Interviewer: The target is the antirestriction protein ArdA from Bacteroidia, possibly just one domain of it: MRIYVGTYSQYNSGSLYGEWINLDEFCTIDEFYKQCKALHMKESDPEFMFQDWENIPDGCVSESWIHPKLWGFMNLDLHQRTRVTALSNLGYNLEEAMEAEPNTVFIEKSTALDYIFECYPELENLNHFLSIDWEHTESNFFTDWQESTDEENVSYYICGQ

The starting minibinder is: NESEDFMRKKKKKRLQILKIEAREILEILHDKDNNGLTEEEYEELKKKLFELWDEIRIIRKSL

Here is the predicted structure of the unmutated complex.
């Protein structure tokens, strides 16, 4: 996660003065803003302009704003971040997604039949002459579940507890 | 609102393309080793970068 930090004053004068700043180098949003101020120390009252950014969840950064809970998101492990991202793609904001994630069931679509067989083990013991449309069966099983993707385009069935 | 979902996805795809192009230009200009760039070439790329950033801002506001 990195942001190219300039100022409105520099931008309006046709200057590209700024730097890429990696967010994971800082423990807090306040440390990040201290670095921004140090970068632009020639300006007595800089108005920071975030001119480009990478690998930041949608809605967590704009041209002049960064979500204060973004550091909480960065402290999550990979599995938690992936699930939070899938929830944000359902319309949760970052704080809502982080609060909901621990109480939400996520089933990766590639493992959906394995989950069905965990719920109904007898389905693995059916006579082989039965012709089961497992794709349609999966669709029926997950009818009331929500569907979303993560940042890697991995698809999930999602159910709140 | 399947039509709205299609347009949103199309805008996100275009946004990603523009961001890649802008980043490539920014990296060229940000490297203070200006070998191979005249003052005119530098200013032309900078103008293009600002046009890309302005288009990116418009698309982001429409999402």
């Amino acid at each position: 996660m990195r942001i190219y930090v300039g100022t409105y004053s520099q931008y309006n004068s046709g200057s590209l003065y700024g730097e890429w700043i990696n967010l994971d180098e800082f423990c807090t949003i306040d440390e990040f803003y201290k670095q921004c101020k140090a970068l632009h120390m020639k300006e007595s009252d800089p108005e920071f302009m975030f001119q480009d950014w990478e690998n930041i969840p949608d809605g967590c950064v704009s041209e002049s704003w960064i979500h204060p809970k973004l550091w909480g998101f960065m402290n999550l492990d990979l599995h938690q971040r992936t699930r939070v991202t899938a929830l944000s793609n359902l319309g949760y904001n970052l704080e809502e997604a982080m609060e909901a994630e621990p109480n939400t069931v996520f089933i990766e679509k590639s493992t959906a039949l394995d989950y069905i067989f965990e719920c109904y083990p007898e389905l693995e013991n059916l006579n082989h002459f039965l012709s089961i449309d497992w794709e349609h069966t999966e669709s029926n099983f997950f009818t009331d579940w929500q569907e979303s993707t993560d940042e890697e385009n991995v698809s999930y069935y999602i159910c709140g507890q | 609102n399947e039509s709205e979902d299609f347009m949103r996805k199309k805008k996100k795809k275009r946004l990603q393309i523009l961001k890649i192009e802008a980043r490539e230009i920014l990296e060229i200009l940000h490297d203070k080793d200006n070998n191979g760039l005249t003052e005119e070439e530098y200013e032309e790329l900078k103008k293009k970068l600002f046009e890309l950033w302005d288009e990116i801002r418009i698309i982001r506001k429409s999402l």

Designer: All the structures and binding outcomes here are computed, and none is measured.

Interviewer: Does the L26F mutant gain or lose affinity relative to the starting design?

Designer: Neither, by prediction. Leu26, on the binder's first helix, rests against the target's Tyr4 and Trp20, and phenylalanine does the same. Nearby contacts shift, but the ring brings no net benefit. The starting design remains the parent sequence.

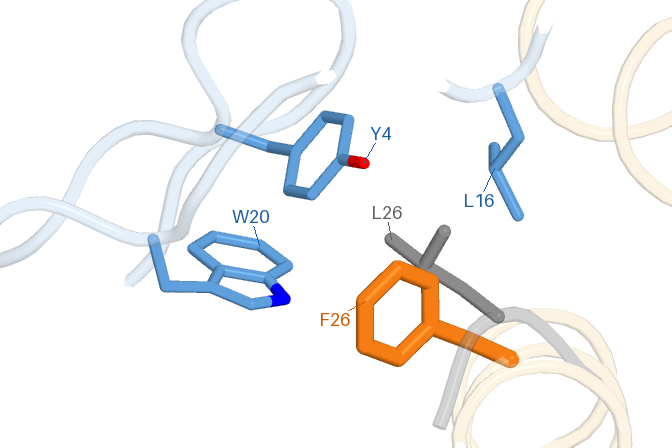
L26F beside target Tyr4, Leu16 and Trp20, with the old side chain gray, the new one orange and target residues blue. These views use one predicted model apiece and draw its polar contacts as dashes; only those that persist from model to model count as bonds in the text.

Interviewer: Does W53I bind more tightly than the parent sequence?

Designer: No, it is predicted to bind far less tightly. The binder's Trp53, on the second helix, lies against target Tyr11, Leu16 and Gln51. With isoleucine there is no reliable bound structure, probably because a small, branched side chain cannot cover the same surface.

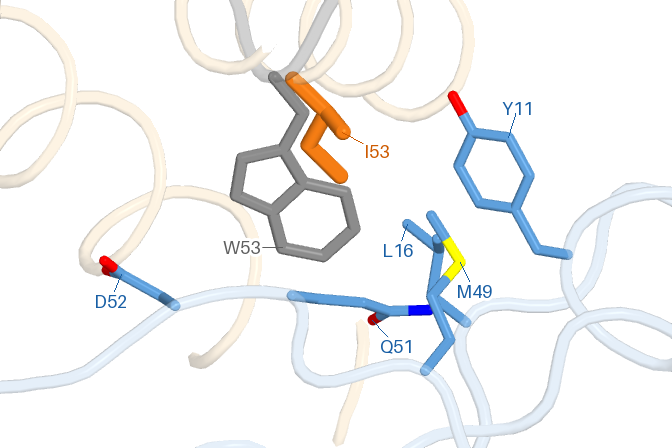
W53I with target Tyr11, Leu16 and Gln51.

Interviewer: Would F50Y disrupt binding?

Designer: No, modelled binding looks undisturbed. Phe50, on the binder's second helix, sits against target Tyr11, Gly14 and Leu16. Tyrosine keeps those contacts and adds a hydrogen bond to that Tyr11's backbone, perhaps only repaying the cost of taking its hydroxyl out of water. Phenylalanine stays.

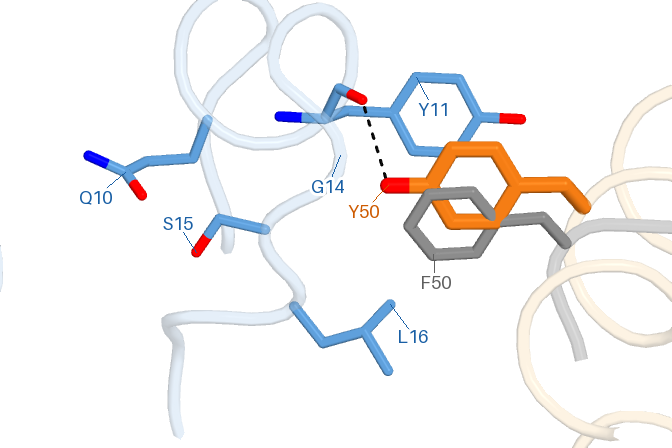
F50Y with target Tyr11, Gly14 and Leu16.

Interviewer: Is affinity gained or lost with R57P?

Designer: Neither is predicted. The binder's Arg57 forms a salt bridge with target Glu63, which proline hardly reaches, so that bridge seems dispensable. Proline usually strains a helix, though it may matter less this near the chain's end. The edit is not kept.

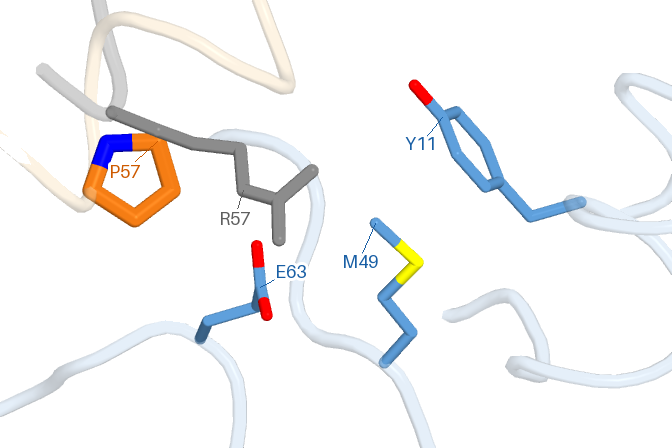
R57P with target Tyr11, Met49 and Glu63.

Interviewer: Does L29M tighten binding?

Designer: No, predicted binding is weaker. Leu29, on the binder's first helix, meets target Leu16, and the methionine mutant cannot be placed with confidence. Both side chains are hydrophobic, so leucine's compact, branched shape may be what suits this spot.

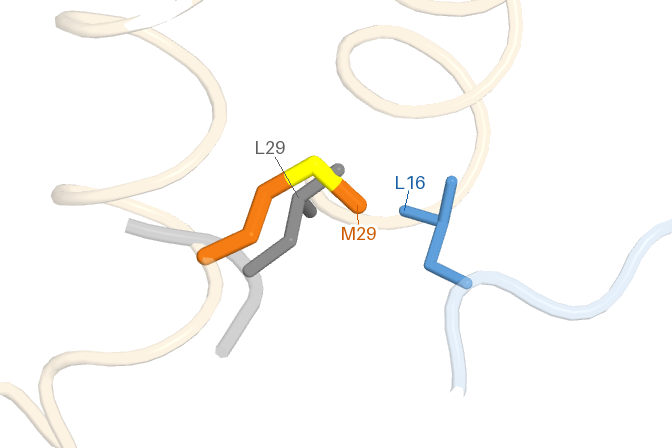
L29M beside target Leu16.

Interviewer: Would R23M disrupt binding?

Designer: Yes, it weakens in the model. The binder's Arg23 lies along target Glu54 and forms a salt bridge with it, despite the like charge of target Arg2 nearby. Methionine leaves the binding mode uncertain, which suggests that the bridge is worth more than relief from that repulsion.

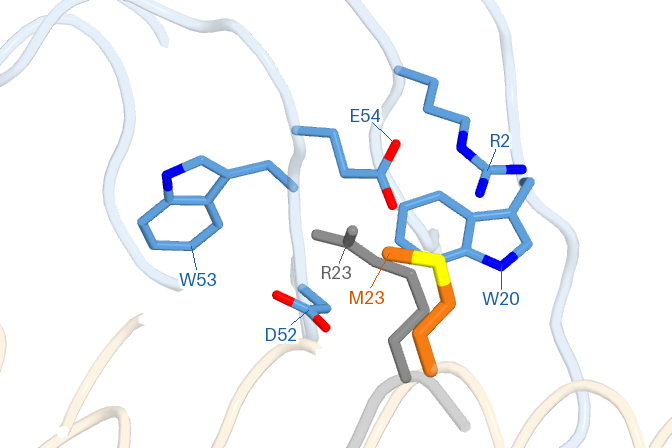
R23M with target Arg2, Asp52 and Glu54.

Interviewer: Does K12R gain or lose affinity?

Designer: Computed affinity is about the same. The binder's Lys12 pairs with target Asp58, whereas arginine finds no lasting partner. That bridge apparently contributes little, as is common for exposed ones. The parent sequence is unchanged.

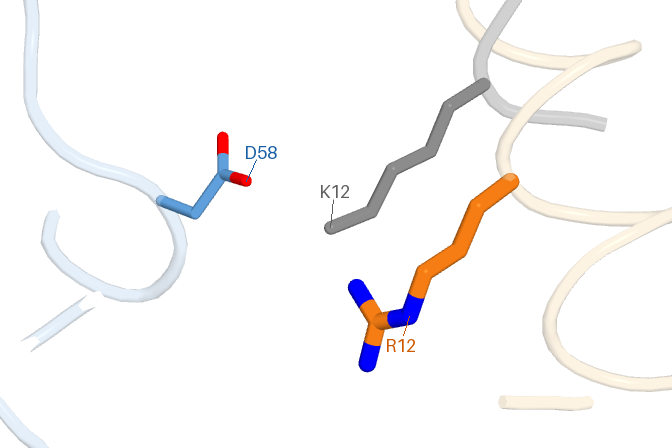
K12R near target Asp58.

Interviewer: Does L26Y bind more tightly?

Designer: No, just as tightly, as predicted. Like leucine and phenylalanine, tyrosine lies against target Tyr4 and Trp20. Elsewhere the binder gains polar contacts and loses some packing, to no net advantage, so leucine stays.

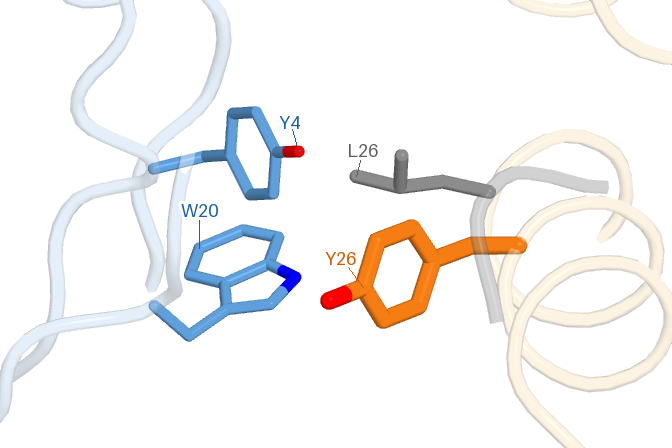
L26Y against target Tyr4 and Trp20.

Interviewer: Would L26F/F50Y disrupt binding?

Designer: Yes, the pair is predicted to weaken it, although each edit alone is neutral. No dependable structure shows why. Perhaps the interface can adjust to one larger side chain but not to both.

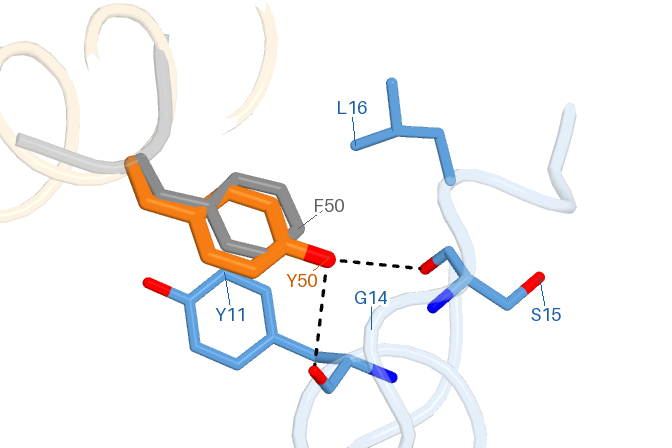
F50Y in the L26F/F50Y mutant, with target Tyr11, Gly14 and Leu16.

Interviewer: Does W53D/D54W gain or lose affinity?

Designer: It loses a great deal of predicted affinity. The swap removes the packing of the binder's Trp53 and the hydrogen bond from its Asp54 to target Tyr11, and no convincing complex forms. The edits cannot be separated, but a charge among largely nonpolar neighbors is probably costly, and tryptophan one position along does not rescue binding in the model.

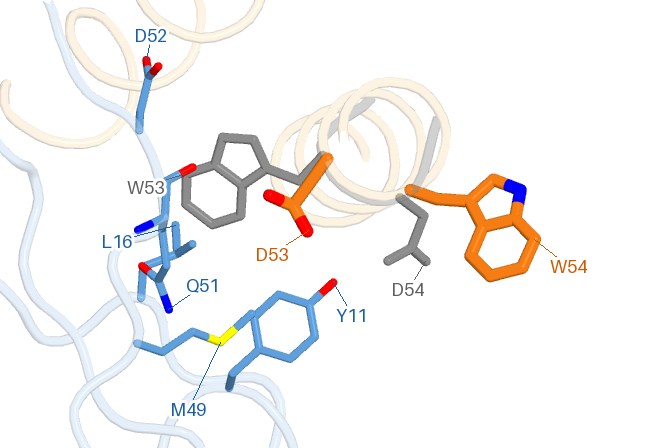
W53D/D54W laid onto the parent sequence's pose, with target Tyr11, Leu16 and Gln51.

Interviewer: Does H30K bind more tightly?

Designer: Yes, tighter binding is predicted. His30, on the binder's first helix, leans on target Tyr4. Lysine instead makes a hydrogen bond to the backbone of target Gly18 and a salt bridge with target Glu19, probably thanks to its reach and charge. The binder's Arg23 also settles against target Trp20. This mutant becomes the parent sequence.

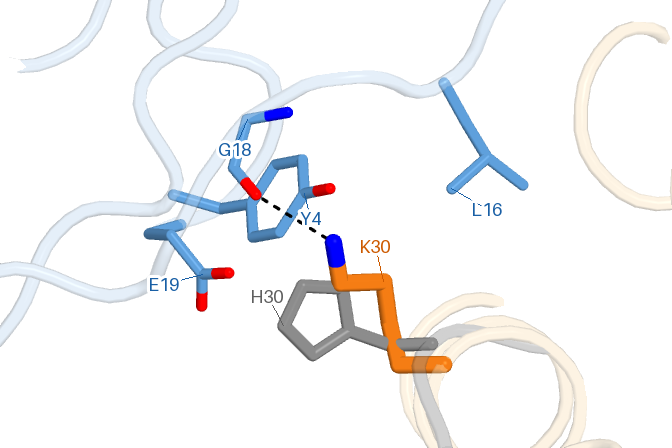
H30K with target Tyr4, Gly18 and Glu19.

Interviewer: Would K19R/F50I disrupt binding?

Designer: Yes, severely, according to the model. The binder's Lys19 only grazes target Asp52 and Trp53, while arginine forms a salt bridge with the first and a hydrogen bond to the backbone of the second. Isoleucine, however, loses Phe50's packing against target Tyr11 and Ser15, and the binder's Leu29 parts from target Leu16. The lost packing may outweigh the new polar contacts.

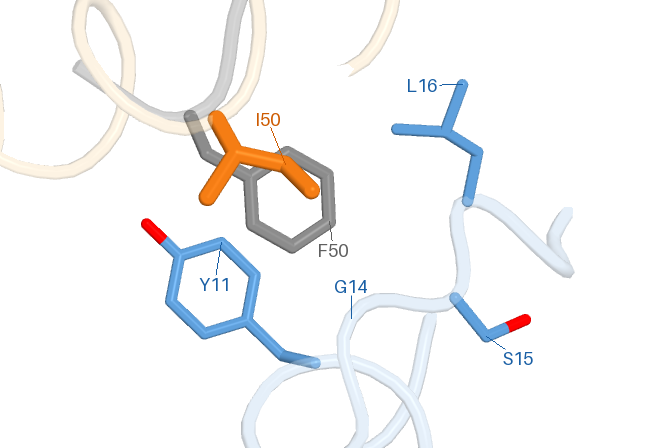
F50I in the K19R/F50I mutant, with target Tyr11, Gly14, Ser15 and Leu16.

Interviewer: Does F50I alone gain or lose affinity?

Designer: The predicted loss is large, and the bound structure becomes unreliable. This edit is therefore enough to account for the pair's result. A flat ring seems to be needed across target Tyr11, Gly14, Ser15 and Leu16, where glycine leaves the backbone open to close packing.

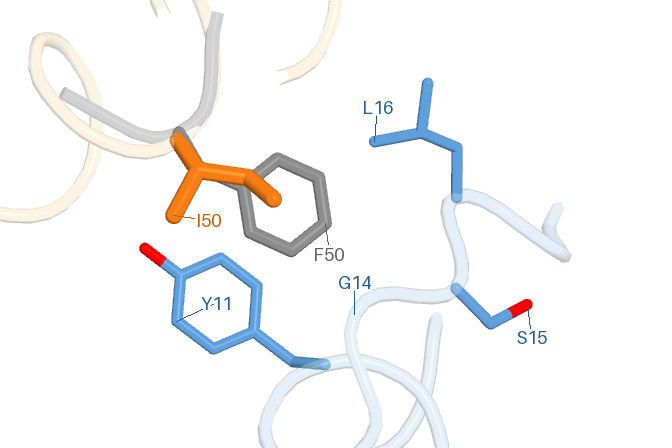
F50I alone, with target Tyr11, Gly14, Ser15 and Leu16.

Interviewer: Does W53Y bind more tightly?

Designer: No, far less tightly in the prediction. In this parent sequence, the binder's Trp53 touches target Tyr4, Tyr11 and Gln51, and tyrosine yields no trustworthy pose. Being aromatic is apparently not enough, and the site seems to need tryptophan's broad double ring.

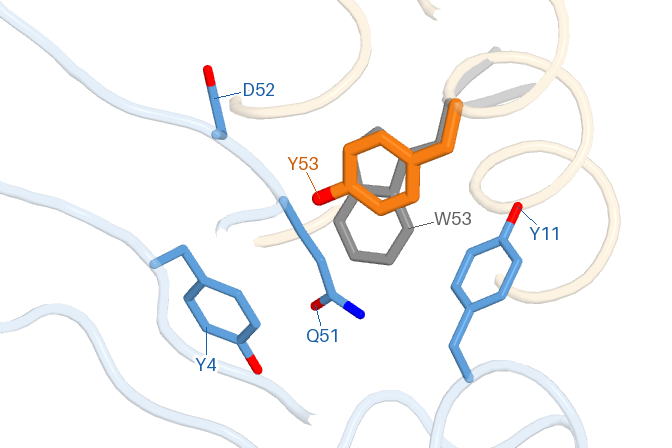
W53Y laid onto the parent sequence's pose, with target Tyr4, Tyr11 and Gln51.

Interviewer: Would E41Q/R60W disrupt binding?

Designer: Yes, modelled binding is weaker. Binder position 41 has no steady target contact with either residue. Near the end of the second helix, Arg60 lies against target Trp53, but tryptophan touches target Ser62 instead, and the binder's Arg57 leaves target Met49. Those shifts may explain the loss, though neither edit is tested alone.

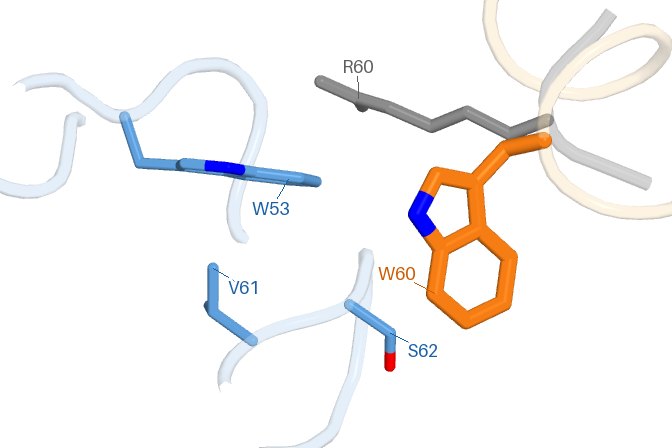
R60W in the E41Q/R60W mutant, with target Trp53, Val61 and Ser62.

Interviewer: Is affinity gained or lost with K30H/K46Q?

Designer: Much is lost, by prediction, and no clear binding mode remains. Restoring the binder's His30 gives up the lysine that reaches target Gly18 and Glu19. The second edit replaces Lys46, which hydrogen-bonds to the backbone of target Gly14 and lies against target Leu16. The drop is larger than the earlier gain from H30K, hinting that Lys46 matters too.

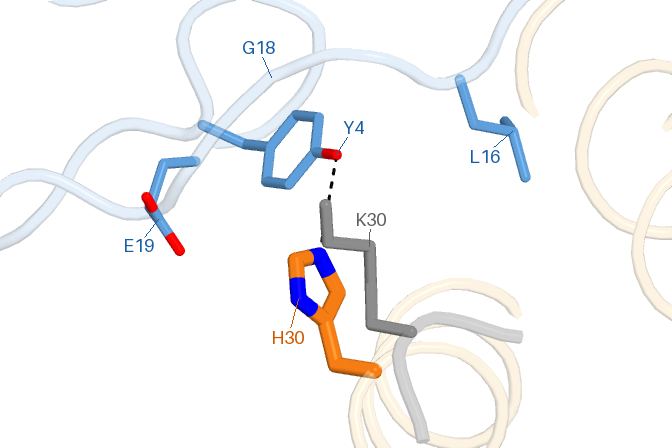
K30H in the K30H/K46Q mutant, with target Tyr4, Gly18 and Glu19.

Interviewer: Does K19R/K30R bind more tightly?

Designer: No, it is expected to bind less tightly. The binder's Arg19 again engages target Asp52 and Trp53. Its Arg30 keeps the bridge to target Glu19 and touches target Tyr4, but loses the hydrogen bond to target Gly18. The bridge from the binder's Glu27 to target Arg2 also goes. Lysine's smaller tip may fit that backbone site better, although the pair leaves the cause open.

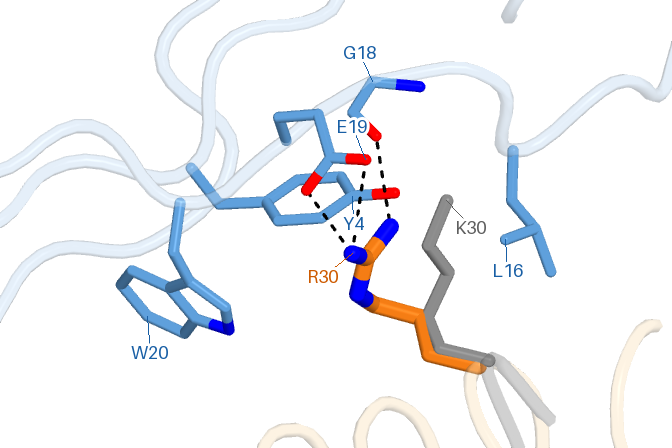
K30R in the K19R/K30R mutant, with target Tyr4, Gly18 and Glu19.

Interviewer: Would K19R/R60F disrupt binding?

Designer: No, it enhances predicted binding. The binder's Arg19 lies against target Asp52 and Trp53 and forms a salt bridge with the aspartate. Its Phe60 keeps the contact with target Trp53 and adds target Ser62, whereas tryptophan there reaches only the serine. The binder's Lys12 also regains target Asp58. Either edit or both could be responsible, and both enter the parent sequence.

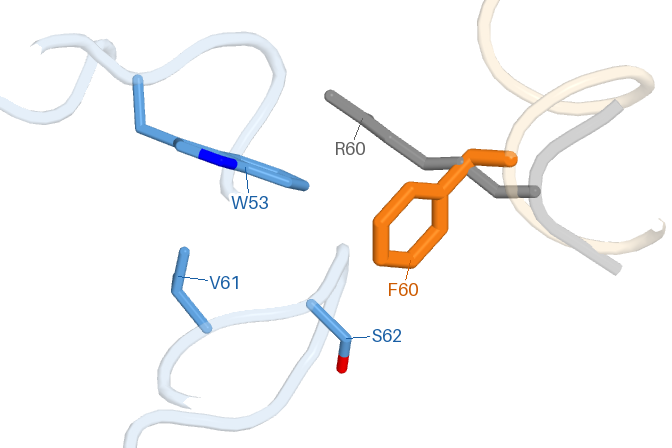
R60F in the K19R/R60F mutant, with target Trp53, Val61 and Ser62.

Interviewer: Does Q16K gain or lose affinity?

Designer: It gains predicted affinity, and the contacts do not explain why. Neither glutamine nor lysine at this first-helix position steadily touches the target, and the binder's Arg57 even loses some packing against target Glu63. Extra positive charge may attract this acidic target from a distance. The edit is kept.

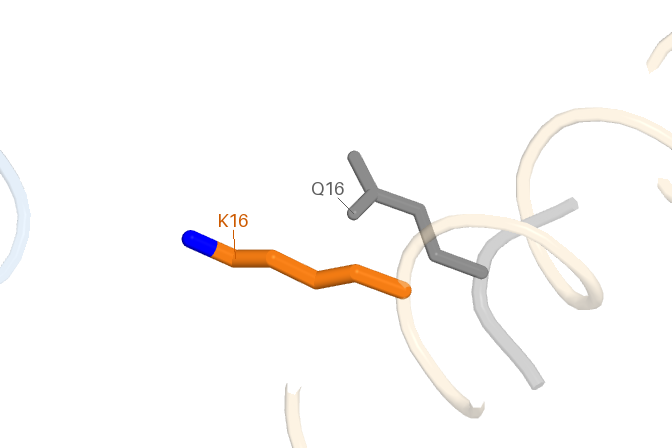
Q16K, with no target residue close enough to be drawn.

Interviewer: Which design is best overall?

Designer: The one carrying Q16K/K19R/H30K/R60F, which has a confidently modelled interface and is predicted to bind far better than the start. Its sequence is: NESEDFMRKKKKKRLKILRIEAREILEILKDKDNNGLTEEEYEELKKKLFELWDEIRIIFKSL

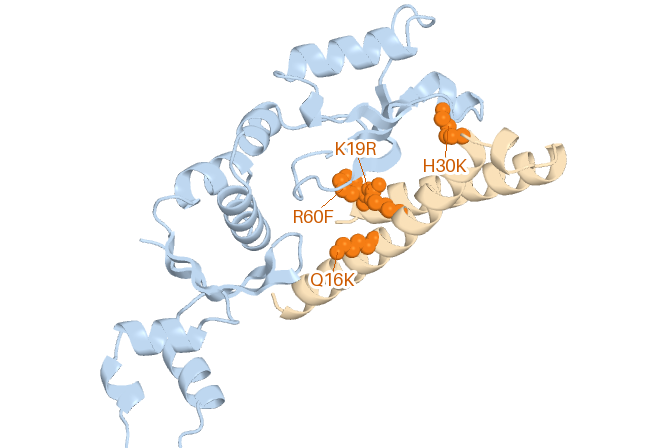
The final complex, with the target pale blue, the binder pale orange and the side chains that differ from the start as orange spheres.

Interviewer: What does this target want from a binder?

Designer: The predictions favor a core of large rings on the binder's second helix: tryptophan at 53 against target Tyr4, Tyr11, Leu16 and Gln51, and phenylalanine at 50 over target Tyr11 and the Gly14 to Leu16 loop. Beside them, they favor leucine at binder position 29, while 26 accepts leucine or an aromatic ring.

Around that core, they favor positive side chains on the binder. Arg23 reaches target Asp52 and Glu54, while Lys30, and probably Lys46, help by bonding to the target's backbone. Arg19 and Phe60 are favored as a pair, and Lys16 helps without a direct contact. The salt bridges from binder positions 12 and 57 appear less important.

The predictions argue against shrinking the binder's Trp53, replacing its Phe50 with isoleucine, putting methionine at 23 or 29, and combining Phe26 with Tyr50, even though each of those two is tolerated alone.